The starting design is a nanobody of 125 residues, modelled against a PqqD family peptide modification chaperone, with one of its loops lying along a strand of the target. All structures and outcomes here come from computation, so the rankings reflect predicted interfaces and not measured affinities.

The target, which may be one domain of the full protein: MIGRVNMTIALEDKVQRHTELVFAHMGNEVVMMSEDQSDYLGLNGVASRIWEMLEQPLAVDVVCTKLQQEFEVSKEQCEQDVLLFLNEMQQRNLIQVLSS

The starting nanobody: EVQLVESGGGVVQPGGSLRLSCAASGFTFSDYFMSWVRQAPGKGPEWVSSINTEGEPIFYADSVKGRFTISRDNSKNTLYLQMNSLRPEDTALYYCARDEVIRRPGWYVVKPGHSSQGTLVTVSS

Co-folded model of the target and the binder:
């Protein structure tokens, strides 16, 4: 199932990484090649943790809550950073927003 | 001035081996991810493999997994590609590239940047 392009993901949206993606682990990082093989994306720190969480469907606000339990970050900063990251991943077709 | 000079290409029979070298100068080699890219006649470039600054391979193209090994020696400013079990479809111009990294908090994008002129590998009987 291919996720839909959405310019804005909201906190109540349920998201999941695509199930057929090819990626590799390199230590604490996740590495993914672009479809046209022109670049690759590396995820480290908080982004790799989000990637792990999204093996299963989760609402964005739940992702933020889990991150605040693991990292010292304000709710507002966490929400901004997570939404920015998820919108980038959606534009790269790496995550999908799930229909109810 | 950034310079990358490869060597080790040539003609080899199917099943043979070659080792490519890429000598780097003009930049701090140990600070950069490096890649091998190849271009077969009449085709677009194919990203063969990439290696991080610590010498850990990041990925291999599916077409070369198990046969090719990327490595580096930061003390000699040299990148290597060991190519075993060569096949006719491996025939291509092989060049090394210094990768460019675009960083964001928590994630980054890597793409091949400055590249060498290339060394020809021909696999034919």
């Amino acid at each position: 199932m291919i996720g839909r392009v959405n310019m804005t993901i909201a906190l109540e949206d349920k998201v999941q990484r695509h199930t057929e993606l090819v990626f590799a682990h390199m230590g604490n990082e996740v590495v993914m090649m672009s479809e046209d093989q022109s670049d690759y994306l590396g995820l480290n720190g908080v982004a790799s943790r989000i990637w792990e969480m999204l093996e299963q469907p989760l609402a964005v606000d739940v992702v933020c809550t889990k991150l605040q339990q693991e990292f010292e970050v304000s709710k507002e900063q966490c929400e901004q950073d997570v939404l920015l990251f998820l919108n980038e991943m959606q534009q790269r077709n790496l995550i999908q927003v799930l229909s109810s | 001035e950034v310079q990358l000079v490869e060597s080790g290409g040539g003609v080899v029979q199917p099943g043979g081996s070659l080792r490519l070298s890429c000598a780097a100068s003009g930049f701090t080699f140990s600070d950069y991810f490096m890649s091998w890219v190849r271009q077969a006649p009449g085709k677009g470039p194919e990203w063969v493999s990439s290696i991080n600054t610590e010498g850990e391979p990041i990925f291999y193209a599916d077409s070369v997994k198990g046969r090719f090994t990327i490595s580096r020696d930061n003390s000699k400013n040299t990148l290597y590609l060991q190519m075993n079990s060569l096949r006719p479809e491996d025939t291509a111009l092989y060049y090394c590239a210094r990768d460019e990294v675009i960083r964001r908090p928590g994630w980054y994008v890597v793409k091949p940047g400055h590249s060498s002129q290339g060394t020809l590998v021909t696999v034919s009987s």

Residues are numbered sequentially along each chain, not by an antibody scheme. The binder's G106, Y108 and V110 form backbone hydrogen bonds with the target's N44, G42 and Y40, while binder W107 rests against target L41, L43, F85 and E88. Binder residues F33, W47, S50, I58 and F59 gather around the target's Y40.

What does N to Y at binder position 52 do, where the asparagine only grazes the target's M26?

Result: The design ranks far lower than the start. It has no reliable predicted pose, so contacts cannot say why, though the ring may be too bulky here.

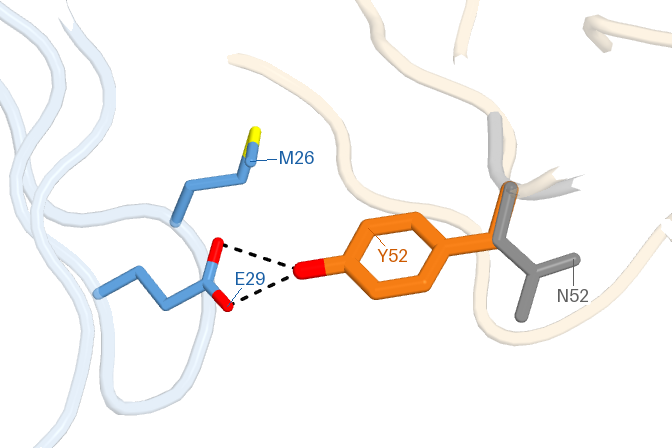
N to Y at position 52 near target M26 and E29, with the old binder laid onto the new pose, the old side chain gray, the new one orange and target residues blue. In every panel, a dashed line is a polar contact in that particular model; only those that persist from model to model count as bonds in the text.

The binder's I58 lies against target M26, V31 and Y40. How does I to R at position 58 fare?

Result: It is predicted to destabilize the complex severely, and the binder's placement becomes uncertain. A charged side chain probably suits this largely nonpolar patch poorly.

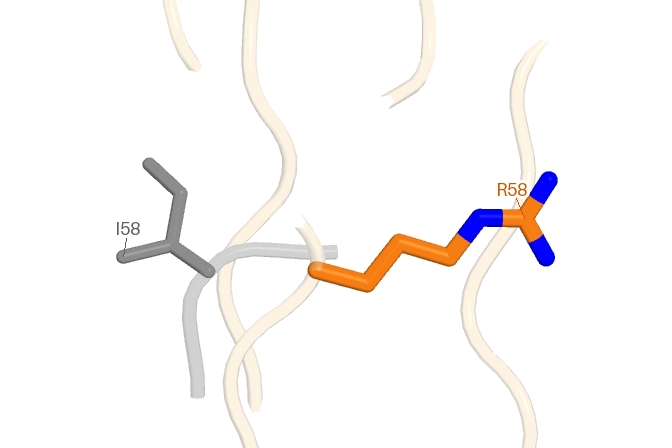
I to R at position 58, with the old binder laid onto the new pose and no target residue near enough to draw.

What about S to V at position 50, where the serine both touches the target's Y40 and hydrogen bonds to it?

Result: Computed binding goes down, and no dependable pose emerges. Valine lacks the hydroxyl and adds a branch, and either difference could matter.

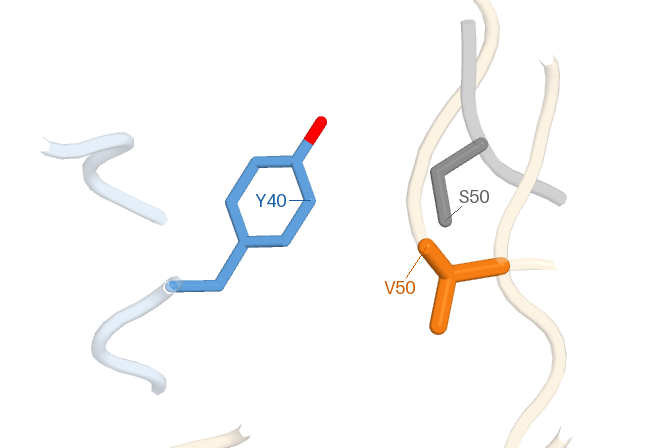
S to V at position 50, beside target Y40.

Back at the patch formed by target M26, V31 and Y40, what follows from I to M at position 58?

Result: The design ranks higher and becomes the running best. Methionine touches only the target's Y40, so the contacts do not explain the gain, though a flexible, unbranched chain may settle more easily.

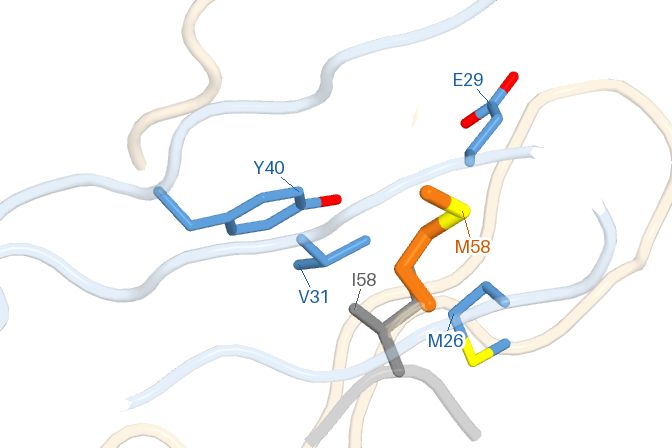
I to M at position 58, with target M26, E29, V31 and Y40.

Now the binder's F33 skims target Y40, its M58 leans on that ring, and its F59 meets both target M33 and Y40. What happens with F to Y at position 33, M to L at position 58 and F to L at position 59?

Result: Together they are predicted to impair binding greatly. With no trustworthy pose and three simultaneous substitutions, the loss cannot be assigned to any one.

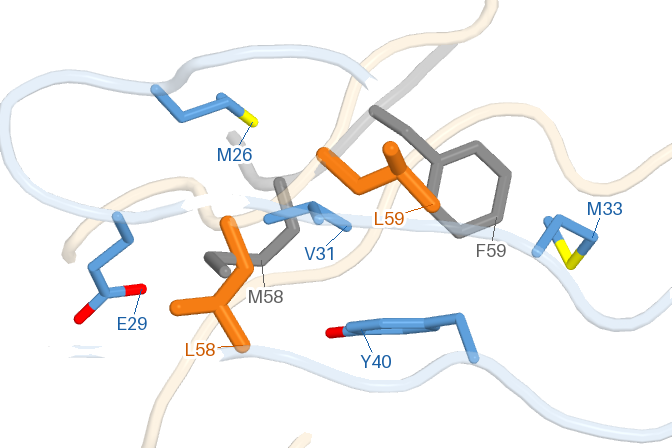
F to L at position 59 and M to L at position 58, with target M26, E29, V31, M33 and Y40.

The binder's P57 brushes target M26, F59 sits on target M33 and Y40, and I102 has no lasting contact. How do P to K at position 57, F to L at position 59 and I to T at position 102 compare with the running best?

Result: Computed binding falls sharply. The pose is too uncertain to point to a cause.

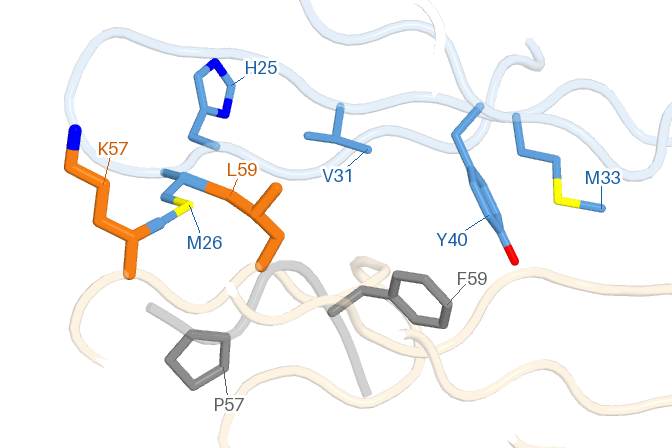
F to L at position 59 and P to K at position 57, with target H25, M26, V31, M33 and Y40.

Threonine has a hydroxyl like serine's, plus a methyl group. What does S to T at position 50 do at the site that hydrogen bonds to target Y40?

Result: The design ranks far lower. T50 still touches the target's Y40 but makes no hydrogen bond, and the binder's M58 and F59 both lose contact with that ring. Since valine also ranks lower, a branch near the backbone probably crowds this spot.

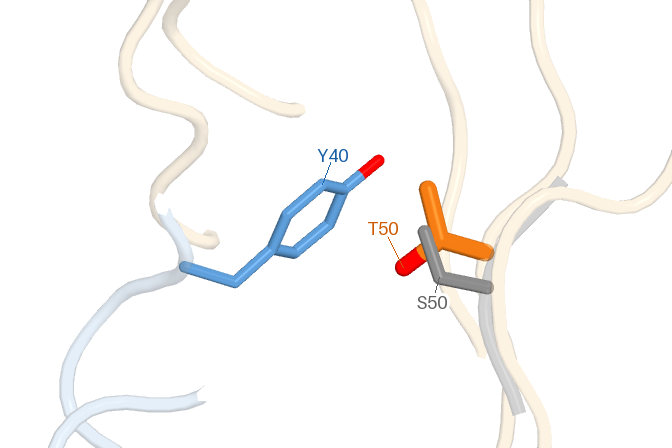
S to T at position 50, beside target Y40.

What comes of P to K at position 57 and F to L at position 59 when joined by V to I at position 109? The proline lightly touches target M26, the phenylalanine meets target M33 and Y40, and the valine rests on target D39.

Result: The combination is predicted to destabilize the complex greatly. No clear pose is found, leaving each substitution's share unknown.

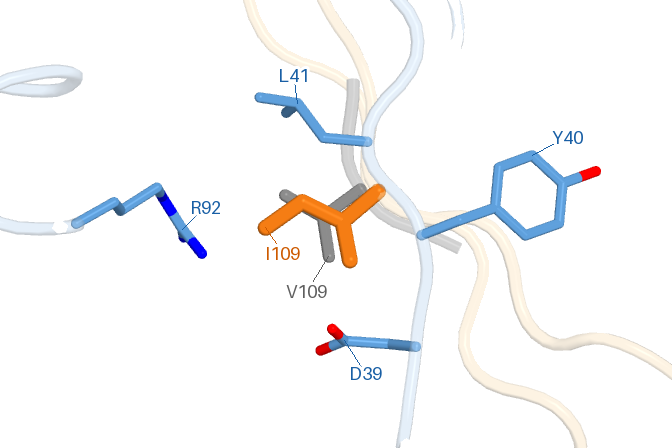
V to I at position 109, with target D39, Y40, L41 and R92.

And P to I at position 57 alone, replacing a residue at the fringe of the target's M26?

Result: Computed binding drops steeply, and the binder cannot be placed with confidence. Proline restricts the backbone, so its value may lie in holding the neighboring binder residues in position.

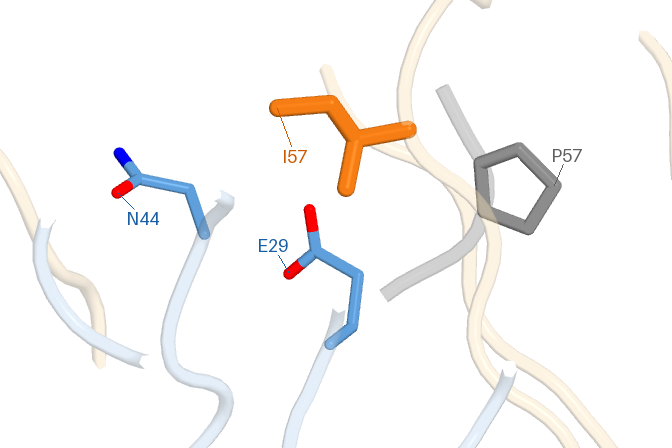
P to I at position 57, with target E29 and N44 and the old binder laid onto the new pose.

The binder's M58 touches target Y40, G106 bonds through its backbone to target N44, and W107 lies on target L41, L43, F85 and E88. What is the effect of M to V at position 58, G to L at position 106 and W to F at position 107?

Result: The trio is predicted to improve binding, and all three carry forward in the running best. V58 reaches target M26, V31 and Y40. L106 keeps the backbone bond and nestles against V46, D81, V82 and F85 on the target's helices. F107 retains the tryptophan's partners and adds target L84, while the binder's P105 gains a backbone hydrogen bond to target N44 and contact with D81. Covering a mostly hydrophobic surface with leucine is a plausible reason, but this design does not separate the three.

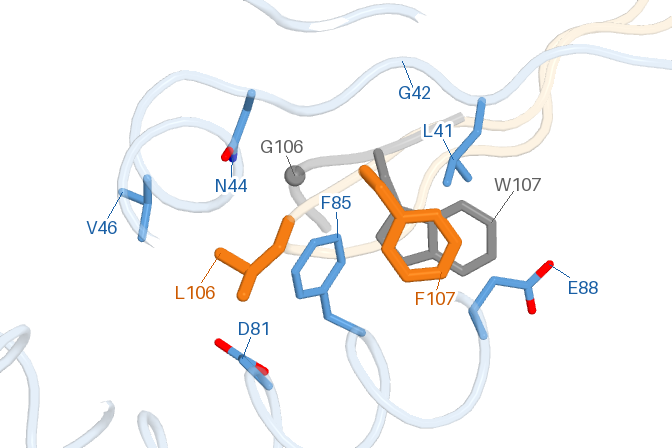
W to F at position 107 and G to L at position 106, with target L41, G42, N44, V46, D81, F85 and E88.

How does F to W at position 59 affect the binder's contact with target M33 and Y40?

Result: The design ranks far lower. Tryptophan trades both partners for target V31. The binder's W47 also loses target D39, and its V58 loses target V31 and Y40, suggesting that the larger ring pushes this part of the interface apart.

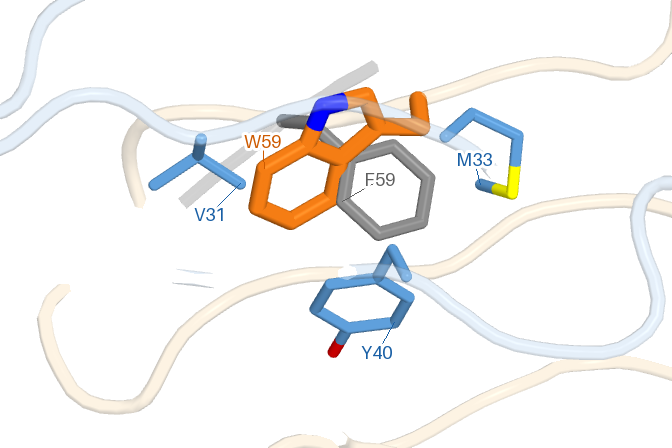
F to W at position 59, with target V31, M33 and Y40.

What if the ring on target M33 and Y40 becomes a flexible chain, with F to M at position 59?

Result: Computed binding goes down. Methionine keeps both partners and adds target V31, so the contacts alone do not account for it. Holding a flexible chain still may carry a cost.

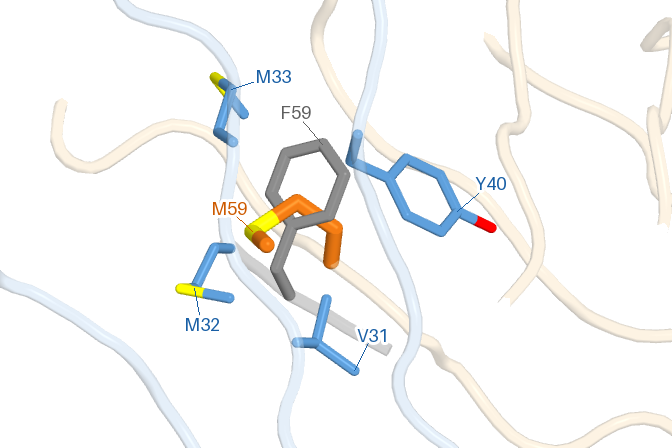
F to M at position 59, with target V31, M32, M33 and Y40.

Against the same two target residues, what does F to L at position 59 do by itself?

Result: The ranking is essentially unchanged, and the running best keeps F59. Leucine also touches target M33 and Y40, so a compact hydrophobic group seems sufficient. This hints that the earlier losses involving L59 owe more to the accompanying substitutions, although the background differs.

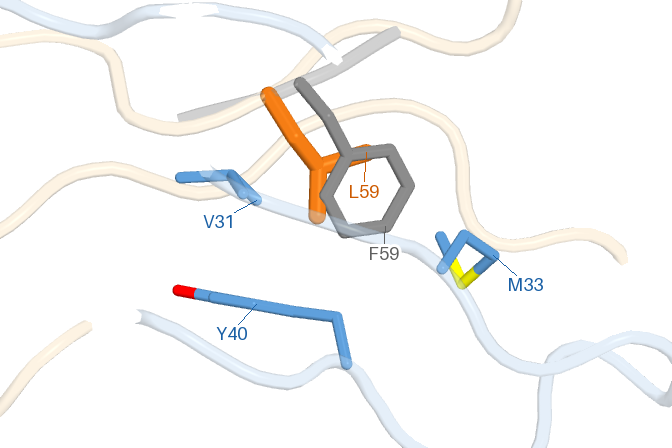
F to L at position 59, with target V31, M33 and Y40.

The binder's V58 meets target M26, V31 and Y40, F59 meets target M33 and Y40, and L106 lies on the target's helices. Where do V to I at position 58, F to L at position 59 and L to G at position 106 leave the design?

Result: They are predicted to impair binding severely. I58 touches only target Y40, while L59 keeps the phenylalanine's partners. Glycine preserves the backbone bond to target N44 but gives up the helical contacts, and binder P105 lets go of target N44 and D81. The missing leucine at 106 is a likely contributor, though position 58 may share the blame.

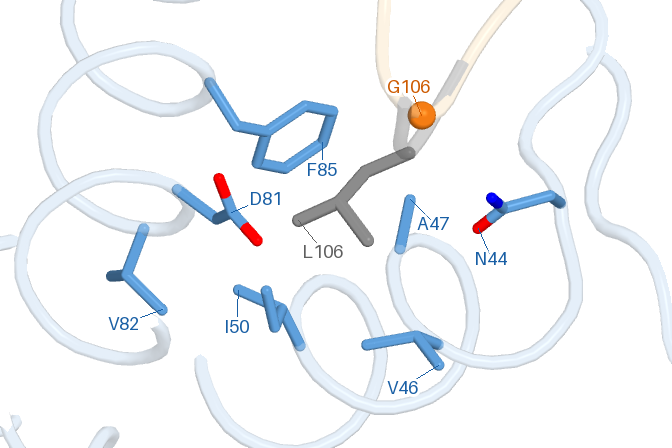
L to G at position 106, with target N44, V46, A47, I50, D81, V82 and F85.

What about F to L at position 33, S to R at position 50 and P to A at position 57? The serine hydrogen bonds to target Y40, the phenylalanine just reaches that ring, and the proline grazes target M26.

Result: Computed binding goes down a long way. L33 and A57 make no consistent contact, and R50 touches target Y40 without the hydrogen bond. The binder's W47 shifts from target D39 and Y40 to Q37, and its V58 loses target V31. Crowding by arginine would fit the other results at position 50, but is not isolated here.

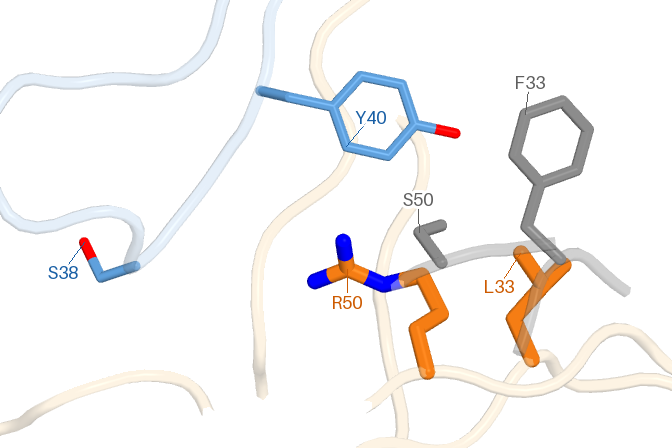
S to R at position 50 and F to L at position 33, with target S38 and Y40.

Binder F33 skims target Y40, while V58 and F59 together cover target M26, V31, M33 and Y40. How do F to Y at position 33, V to I at position 58 and F to L at position 59 fare?

Result: The design ranks lower. Y33 and I58 keep their predecessors' contacts, while L59 loses target M33. Small changes in shape may add up in this closely packed area.

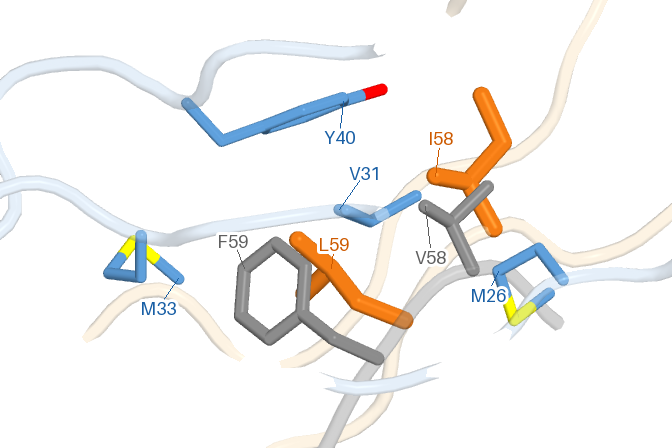
V to I at position 58 and F to L at position 59, with target M26, V31, M33 and Y40.

The binder's G113 has no persistent contact with the target. What does G to D at position 113 do?

Result: It is predicted to stabilize the complex and joins the running best. Aspartate makes no regular contact either, and binder V58 loses target V31, so the contacts offer no explanation. An indirect effect on loop shape or charge is possible.

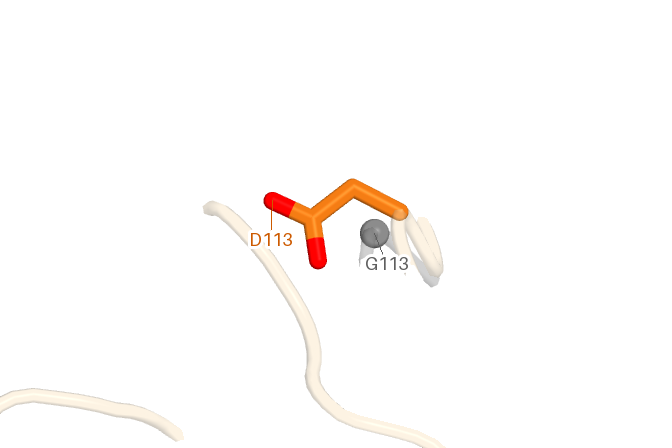
G to D at position 113, with no target residue near enough to draw.

The binder's F59 now touches target V31, M33 and Y40, L106 lies on the target's helices, and K111 rests on target D39. What follows from F to L at position 59, L to G at position 106 and K to R at position 111?

Result: Computed binding goes down. R111 gains a salt bridge with target D39, and binder F107 picks up target M89. However, L59 loses target V31, G106 lacks the helical contacts, and binder P105 again releases target N44 and D81. The new ion pair apparently does not make up for the lost packing.

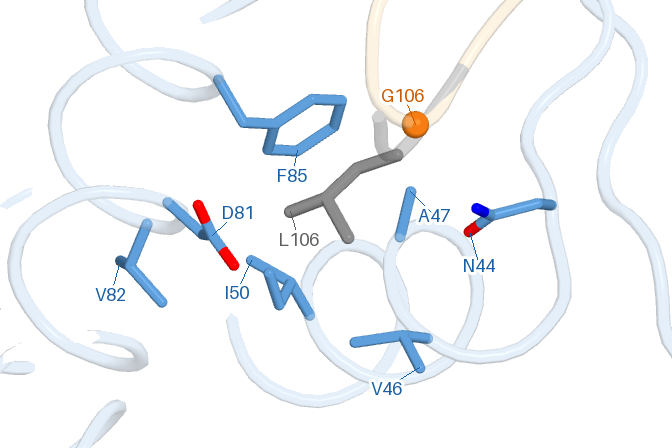
L to G at position 106, with target N44, V46, A47, I50, D81, V82 and F85.

The overall best design carries I to V at position 58, G to L at position 106, W to F at position 107 and G to D at position 113. It ranks far higher than the start, and its interface is predicted with confidence.

Its sequence: EVQLVESGGGVVQPGGSLRLSCAASGFTFSDYFMSWVRQAPGKGPEWVSSINTEGEPVFYADSVKGRFTISRDNSKNTLYLQMNSLRPEDTALYYCARDEVIRRPLFYVVKPDHSSQGTLVTVSS

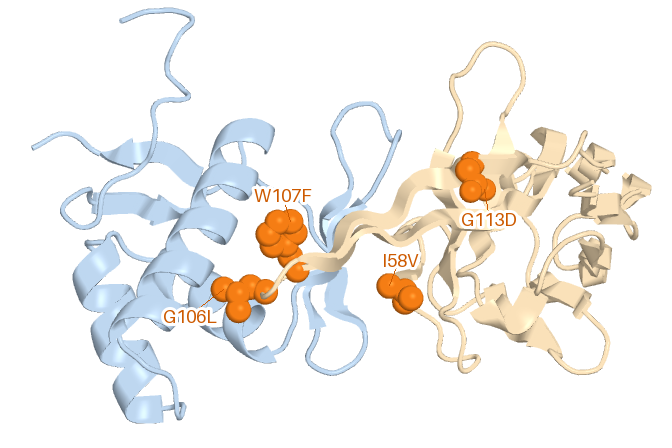
The whole final complex, with the target pale blue, the binder pale orange and the side chains that differ from the start as orange spheres.

For this target, the predictions favor a binder that pairs its backbone with the target's Y40, G42 and N44, here through positions 110, 108 and 106, and packs side chains on either side. Toward the target's helices, they favor hydrophobic residues at binder positions 106 and 107, with leucine and phenylalanine together against target F85. Both designs that restore glycine at 106 rank lower, though each has other substitutions. Aspartate is favored over glycine at 113, for reasons the contacts do not reveal.

Around the target's Y40, alongside binder W47, the predictions favor a small, hydrogen-bonding serine at 50, a nonpolar side chain at 58, and phenylalanine or leucine at 59. They disfavor branched residues at 50, arginine at 58, and tryptophan or methionine at 59. They also favor keeping the binder's N52 and P57: both hardly touch the target, yet tyrosine at 52 or isoleucine at 57 is enough to lower computed binding sharply.